An exposed protein strand poses a double chemical problem: its backbone needs hydrogen-bond partners, while the greasy and charged side chains around it need suitable neighbours of their own. The site here, on a bacterial single-stranded DNA-binding protein, consisted mostly of such strands, with a helix and some loops alongside. The binder was an 88-residue minibinder. All structures and binding outcomes came from calculation, not experiment.

Target sequence: MRTVNKVILIGNITRDPAIKTTENGKKVALFTIATNRYYKTAEGEQKSESEFTNCVAWGNLAERCEQFLTKGKLVYAEGRLKTRIIDKED

Starting binder, the first incumbent: GEYERVIELDDNRRLEIYLRVDDDDASLEIFLVSNDDDRRTRRIDVPGDKLLLIYKEDGKWYAYSVATNTVVLTADTLEELFEKLENQ

Predicted complex (target, then binder):
């Protein structure tokens, strides 16, 4: 049975990507894409709302992210939504 | 607690990264953890050649594949480029 898990984002990189190398030597690029929506209030005031979506790239793509992505760049990203569960002590 | 930690990611492995707050701006790095934990965050896993830079040059708009180092779409306006991207 086929299912669909796809997210498409077009927006601006909020910061230079964080580039990490795992103990096995694989590269990981972590970056965040800002997207906006615009709407009017009941009083007619125009407003905007930003959504920040964290993205992960691996391997060769991560290496190229290090070379080509910087804060402010406009990007298209397509990927899979993945839920991460954090059990973190405070 | 504003620290970075990289843990090898494989099937079901954890990746935890924290980021500092700088004086001029705040940056937050998100991390990926095992699927059995009871806290949840959401991320987009961007595969292969599904990351494109969008830029304007000489009055035209371009979508450039980060993975393959090639231009994959052009358009005369940003709206037209978005339509092509949304329909591909």
């Amino acid at each position: 049975m086929r299912t669909v898990n796809k997210v498409i984002l077009i927006g601006n990189i909020t910061r230079d990507p964080a580039i990490k190398t795992t103990e096995n030597g694989k590269k990981v690029a972590l970056f965040t894409i800002a997207t906006n929506r615009y709407y009017k209030t009941a009083e007619g005031e125009q407003k905007s709302e930003s959504e920040f979506t964290n993205c992960v790239a691996w391997g060769n793509l991560a290496e190229r992210c290090e070379q080509f992505l910087t804060k402010g760049k406009l990007v298209y990203a397509e990927g899979r939504l993945k839920t991460r569960i954090i059990d973190k002590e405070d | 607690g504003e620290y970075e930690r990289v843990i090898e990611l494989d099937d079901n492995r954890r990746l935890e990264i924290y980021l500092r707050v700088d004086d001029d701006d705040a940056s937050l790095e998100i991390f990926l953890v095992s699927n059995d934990d009871d806290r949840r965050t959401r991320r987009i896993d961007v595969p292969g050649d599904k990351l494109l830079l969008i830029y304007k040059e000489d009055g035209k708009w371009y979508a450039y594949s980060v993975a393959t180092n090639t231009v994959v779409l052009t358009a005369d306006t940003l709206e037209e480029l978005f339509e092509k991207l949304e329909n591909q």

The first mutant changed the binder's leucine 51 to phenylalanine. This strand residue had rested against target Phe31, Leu61 and Ala77. The mutant was predicted to bind worse and could not be placed reliably on the target. The ring may have been a poor shape for this hydrophobic patch.

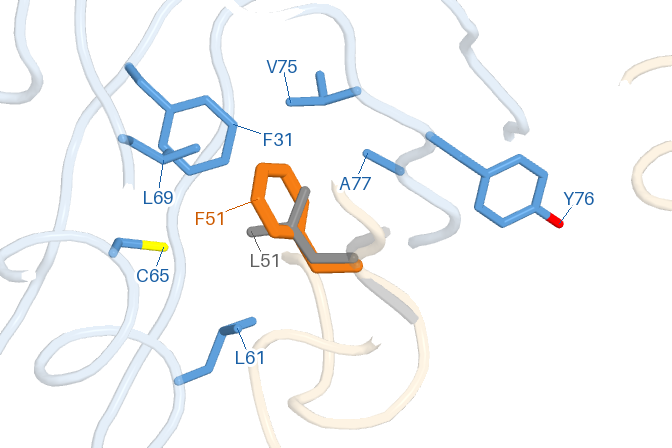
Leucine 51 to phenylalanine near target Phe31, Leu61 and Ala77, with the old side chain gray, the new one orange and target residues blue. Dashes in these pictures mark polar contacts in a single prediction; the description keeps to bonds found in a majority of the models.

Isoleucine 44 to valine altered a binder strand residue that touched target Val7, Thr53, Cys55, Gly79, Arg80 and Leu81, and made backbone hydrogen bonds with Asn54 and Val56. Predicted binding was stronger, and this became the incumbent. Valine kept those bonds but packed only against Val7 and Gly79. Elsewhere, binder Glu29 gained a salt bridge to target Arg84, while binder Arg43 neared the like-charged target Lys82. Trimming a methyl group plausibly eased a crowded spot.

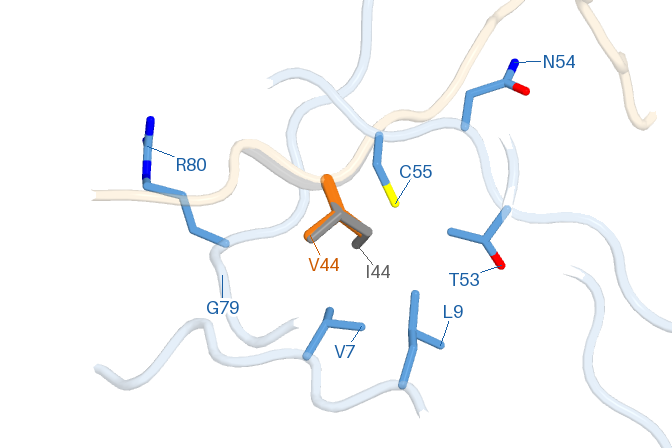
Isoleucine 44 to valine among target Val7, Cys55 and Gly79.

The binder's strand residue Leu53 lay against target Leu69 and Lys73. Changing leucine 53 to lysine was predicted to weaken binding. Only the Leu69 contact survived, perhaps because the two lysines repelled each other.

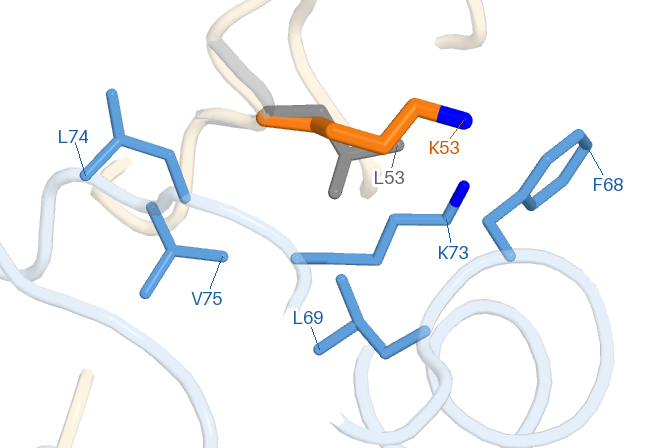
Leucine 53 to lysine beside target Leu69 and Lys73.

Valine 44 to phenylalanine put a ring where the binder met target Val7 and Gly79. This mutant was far inferior by the score, and no dependable complex emerged. A space that apparently preferred valine to isoleucine probably could not hold a ring.

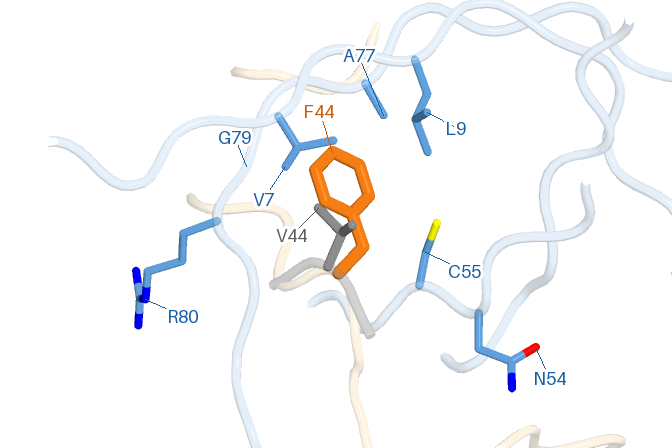
Valine 44 to phenylalanine near target Val7, Cys55 and Gly79.

Leucine 51 to valine shortened the binder side chain facing target Phe31, Leu61 and Ala77. The change was expected to hurt, and it left the binding arrangement uncertain. Valine may have been too short to fill the patch.

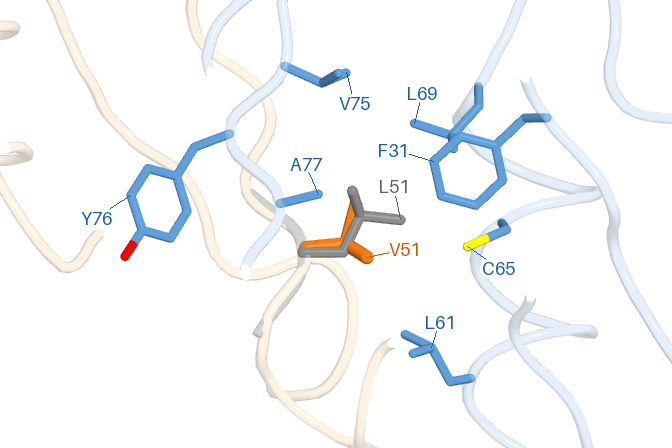
Leucine 51 to valine facing target Phe31, Leu61 and Ala77.

Glutamate 29 to aspartate shortened the binder strand residue that formed a salt bridge with target Arg84. Predicted binding was about the same, so the incumbent stayed. Aspartate kept the bridge, suggesting that either length would serve.

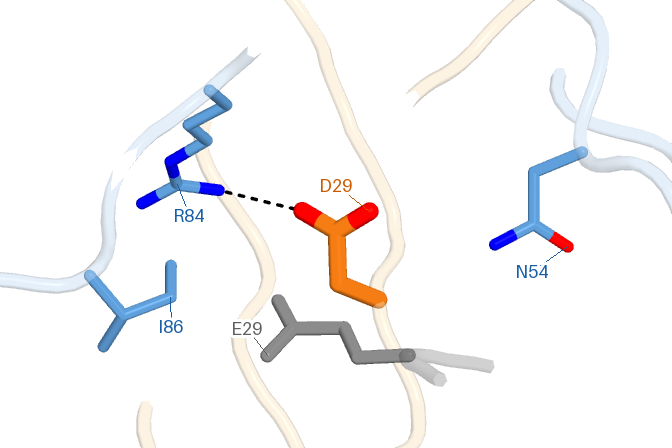
Glutamate 29 to aspartate near target Arg84.

Leucine 51 to methionine gave the binder a flexible, unbranched chain at the contact with target Phe31, Leu61 and Ala77. Predicted binding was weaker, again without a trustworthy placement. With larger, smaller and more flexible replacements all losing, the patch seemed to require leucine's shape as well as its hydrophobicity.

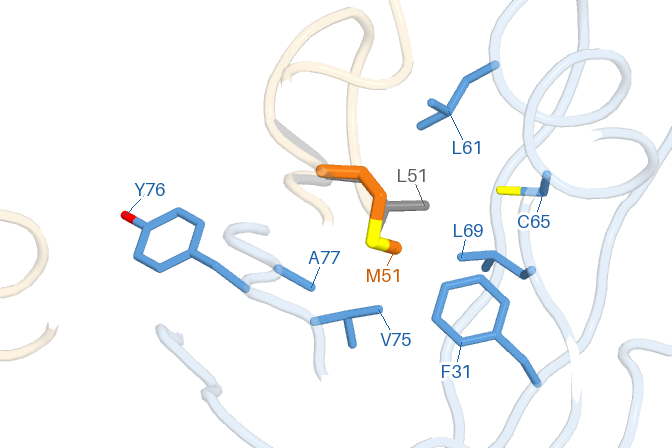
Leucine 51 to methionine near target Phe31, Leu61 and Ala77.

The binder's Val44, seated against target Val7 and Gly79, was then changed from valine to glutamine. The mutant was predicted to bind far worse, and its position on the target was unresolved. Glutamine probably brought excess length, as well as a polar amide that would be costly to bury.

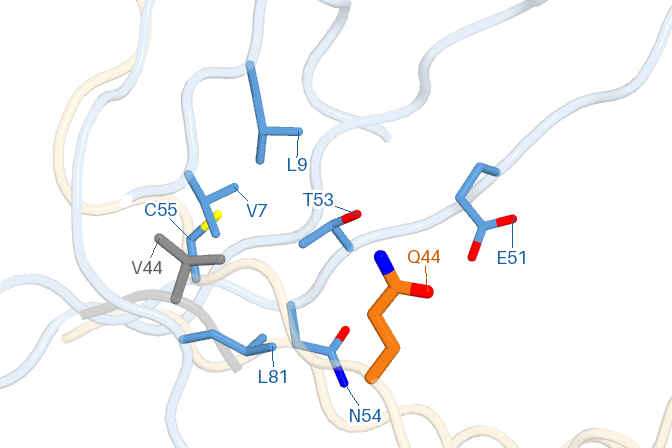
Valine 44 to glutamine near target Val7, Asn54 and Cys55, with the mutant overlaid on the earlier design's pose.

Leucine 52 to phenylalanine changed a binder strand residue that met target Tyr76 through both packing and a backbone hydrogen bond. It was predicted to strengthen binding and was carried forward. Both interactions persisted, binder Asn69 gained contact with target Phe68, and binder Arg43 lost its like-charge encounter with target Lys82. An aromatic ring may have matched the tyrosine's flat face better.

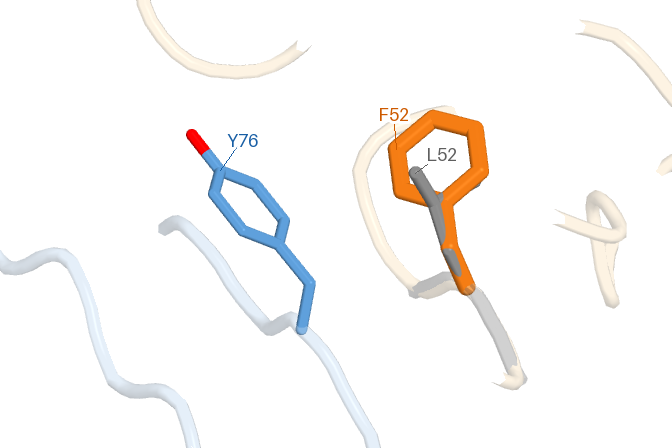
Leucine 52 to phenylalanine beside target Tyr76.

Glycine 48 to glutamate added a side chain to a binder loop that only grazed target Leu61. Predicted binding hardly moved, and the incumbent stood. Glutamate merely brushed target Asn60 and Leu61, apparently too lightly to matter. The Asn69 contact with target Phe68 vanished, and binder Arg43 again approached target Lys82.

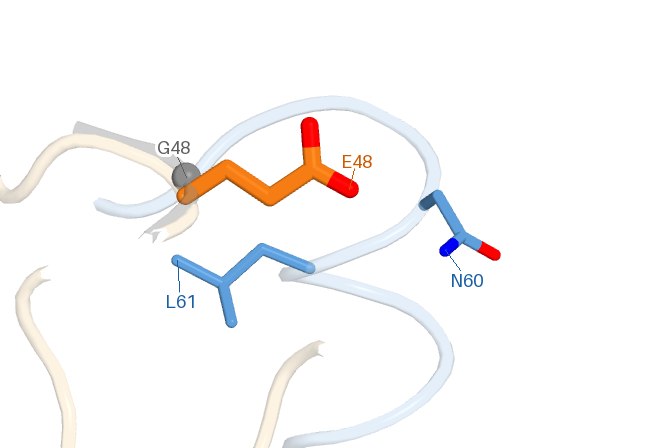
Glycine 48 to glutamate near target Asn60 and Leu61.

Isoleucine 7 to phenylalanine affected the binder's first strand, at a position with no consistent target contact. The mutant was comparable by the score and was not kept. The ring found no lasting partner either, and binder Arg42 lost contact with target Thr83.

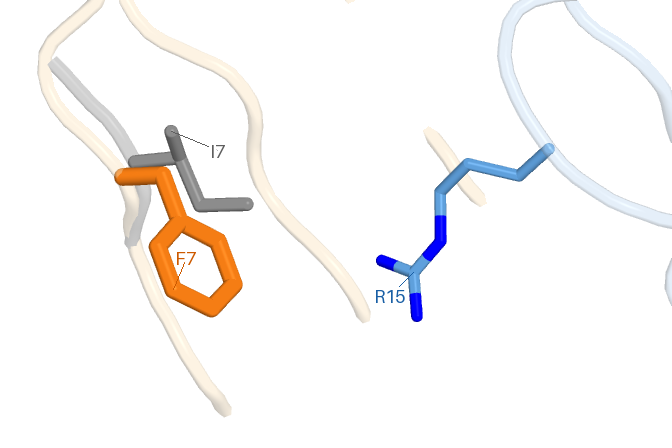
Isoleucine 7 to phenylalanine, shown with target Arg15.

Serine 27 to glycine removed a binder strand side chain that had no stable contact with the target. It was expected neither to help nor to hurt, and serine stayed. Glycine likewise touched nothing consistently. Elsewhere, binder Asp45 packed against target Arg80 and binder Arg43 neared target Lys82, with no evident net effect.

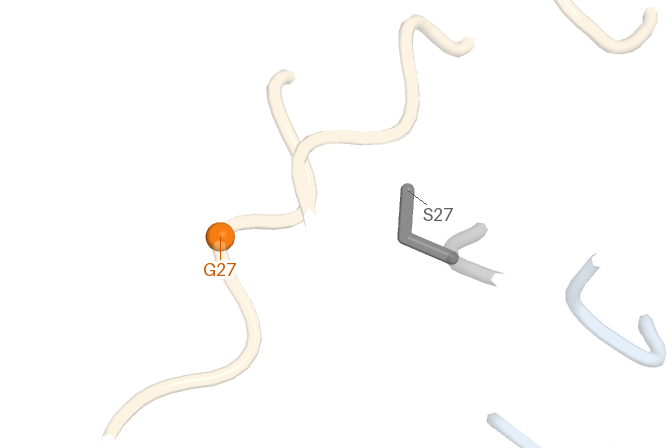
Serine 27 to glycine, with the old binder overlaid on the new pose and no target residue near enough to draw.

Arginine 43 to threonine changed a binder strand residue that touched target Asn54 and Val56, made a backbone hydrogen bond with Lys82, and sat near the positive Arg84. This mutant was predicted to bind better and became the incumbent. Threonine preserved the packing and the bond while removing the charge. Relief of repulsion was the likely reason, perhaps aided by threonine's preference for strands.

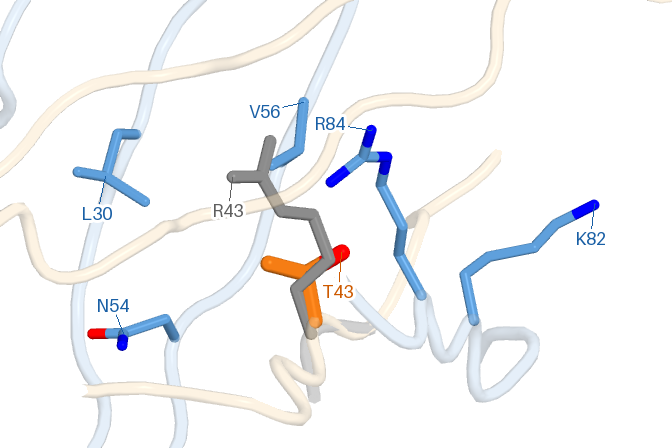
Arginine 43 to threonine among target Asn54, Val56, Lys82 and Arg84.

Isoleucine 7 to phenylalanine was tried on this incumbent, where the binder's isoleucine now touched target Lys20. Predicted binding was essentially unchanged, so isoleucine remained. The ring made the same contact, apparently no more usefully.

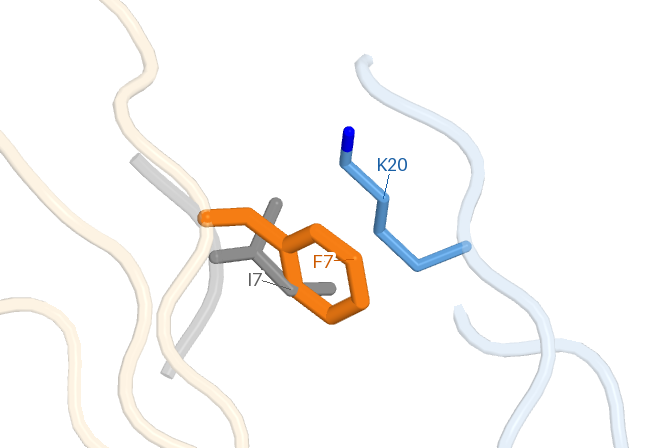
Isoleucine 7 to phenylalanine beside target Lys20, with the old binder overlaid on the new pose.

Glycine 48 to glutamate was also revisited, with the binder's glycine still just skimming target Leu61. The mutant was superior by the score and took over as incumbent. Glutamate now formed a hydrogen bond with Asn60 in the target's helix, and binder Val46 gained contact with target Cys55. The new bond probably helped anchor the loop. Only Thr43 distinguished this mutant from the earlier Glu48 one, so the benefit seemed to depend on that background.

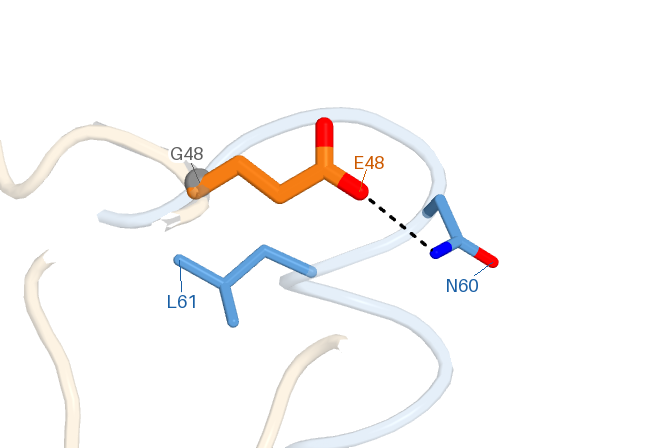
Glycine 48 to glutamate beside target Asn60 and Leu61.

With Glu48 in place, the binder's isoleucine 7, still against target Lys20, was changed to phenylalanine. The two designs were predicted to bind about equally, and the incumbent held. The contact persisted, suggesting that it tolerated either hydrophobic shape.

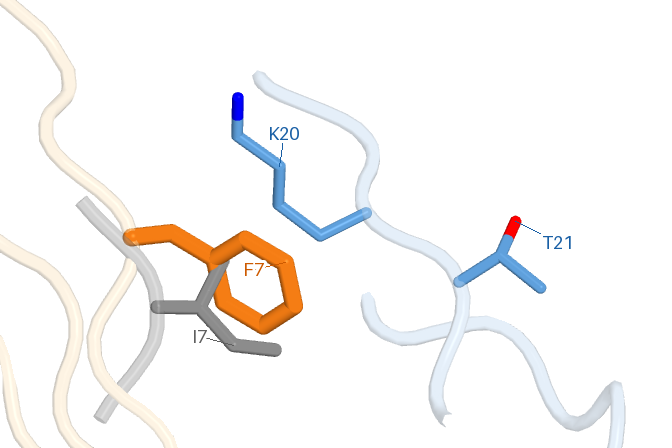
Isoleucine 7 to phenylalanine near target Lys20 and Thr21.

Arginine 40 to tyrosine replaced a binder strand residue lying against target Thr83. Predicted binding was similar, and the change was not adopted. Tyrosine touched target Ile85 instead. Near target Arg84, binder Glu29 formed a salt bridge but binder Arg20 brought a like charge, while binder Ile30 and Val33 lost their contacts with target Val56 and Ile86, respectively. These gains and losses may have cancelled.

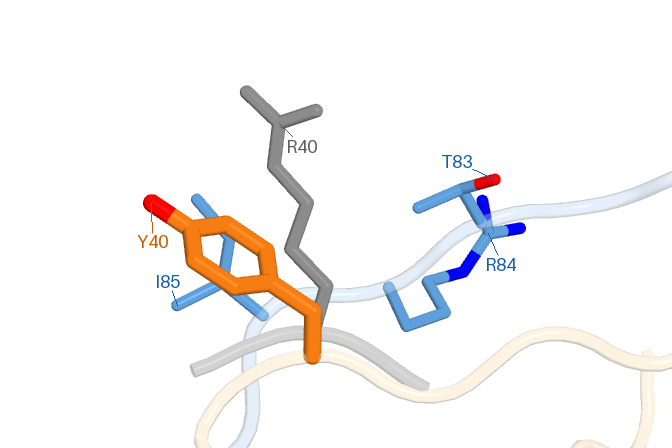
Arginine 40 to tyrosine near target Thr83, Arg84 and Ile85.

The best design overall carried four changes: isoleucine 44 to valine, leucine 52 to phenylalanine, arginine 43 to threonine and glycine 48 to glutamate. It was predicted to bind far better than the starting binder, with a confidently modelled interface.

Final binder: GEYERVIELDDNRRLEIYLRVDDDDASLEIFLVSNDDDRRTRTVDVPEDKLFLIYKEDGKWYAYSVATNTVVLTADTLEELFEKLENQ

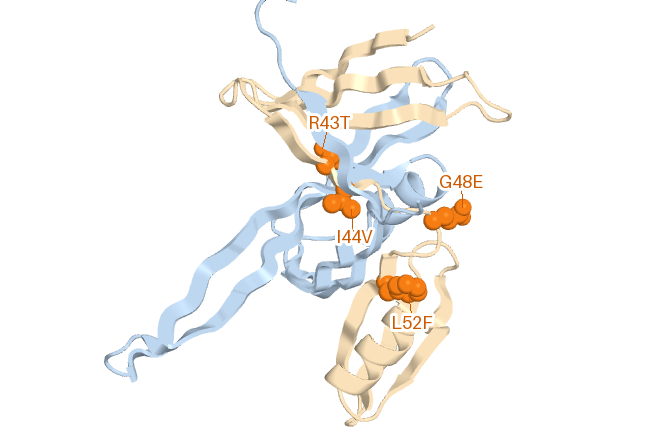
The whole final complex, with the target pale blue, the binder pale orange and the changed side chains as orange spheres.

The predictions favored a binder held by backbone hydrogen bonds along two stretches: residues 39 to 46 against target Asn54, Val56 and Arg80 to Ile86, and residues 50 to 54 against target Leu74 to Glu78. On that framework, they preferred a compact valine at binder position 44, facing target Val7 and Gly79, and leucine at 51, facing target Phe31, Leu61 and Ala77. They also favored an aromatic ring at 52 against target Tyr76, leucine at 53 against target Leu69 and Lys73, and neutral threonine at 43 near target Lys82 and Arg84. With that threonine present, glutamate at 48 was favored as a partner for target Asn60.

Binder positions 7, 27, 29 and 40 tolerated the changes tried without predicted gain. The computed results argued against bulky or long polar side chains at 44, reshaping the leucine at 51, and positive charge at 43 or 53, where the target already presents its own.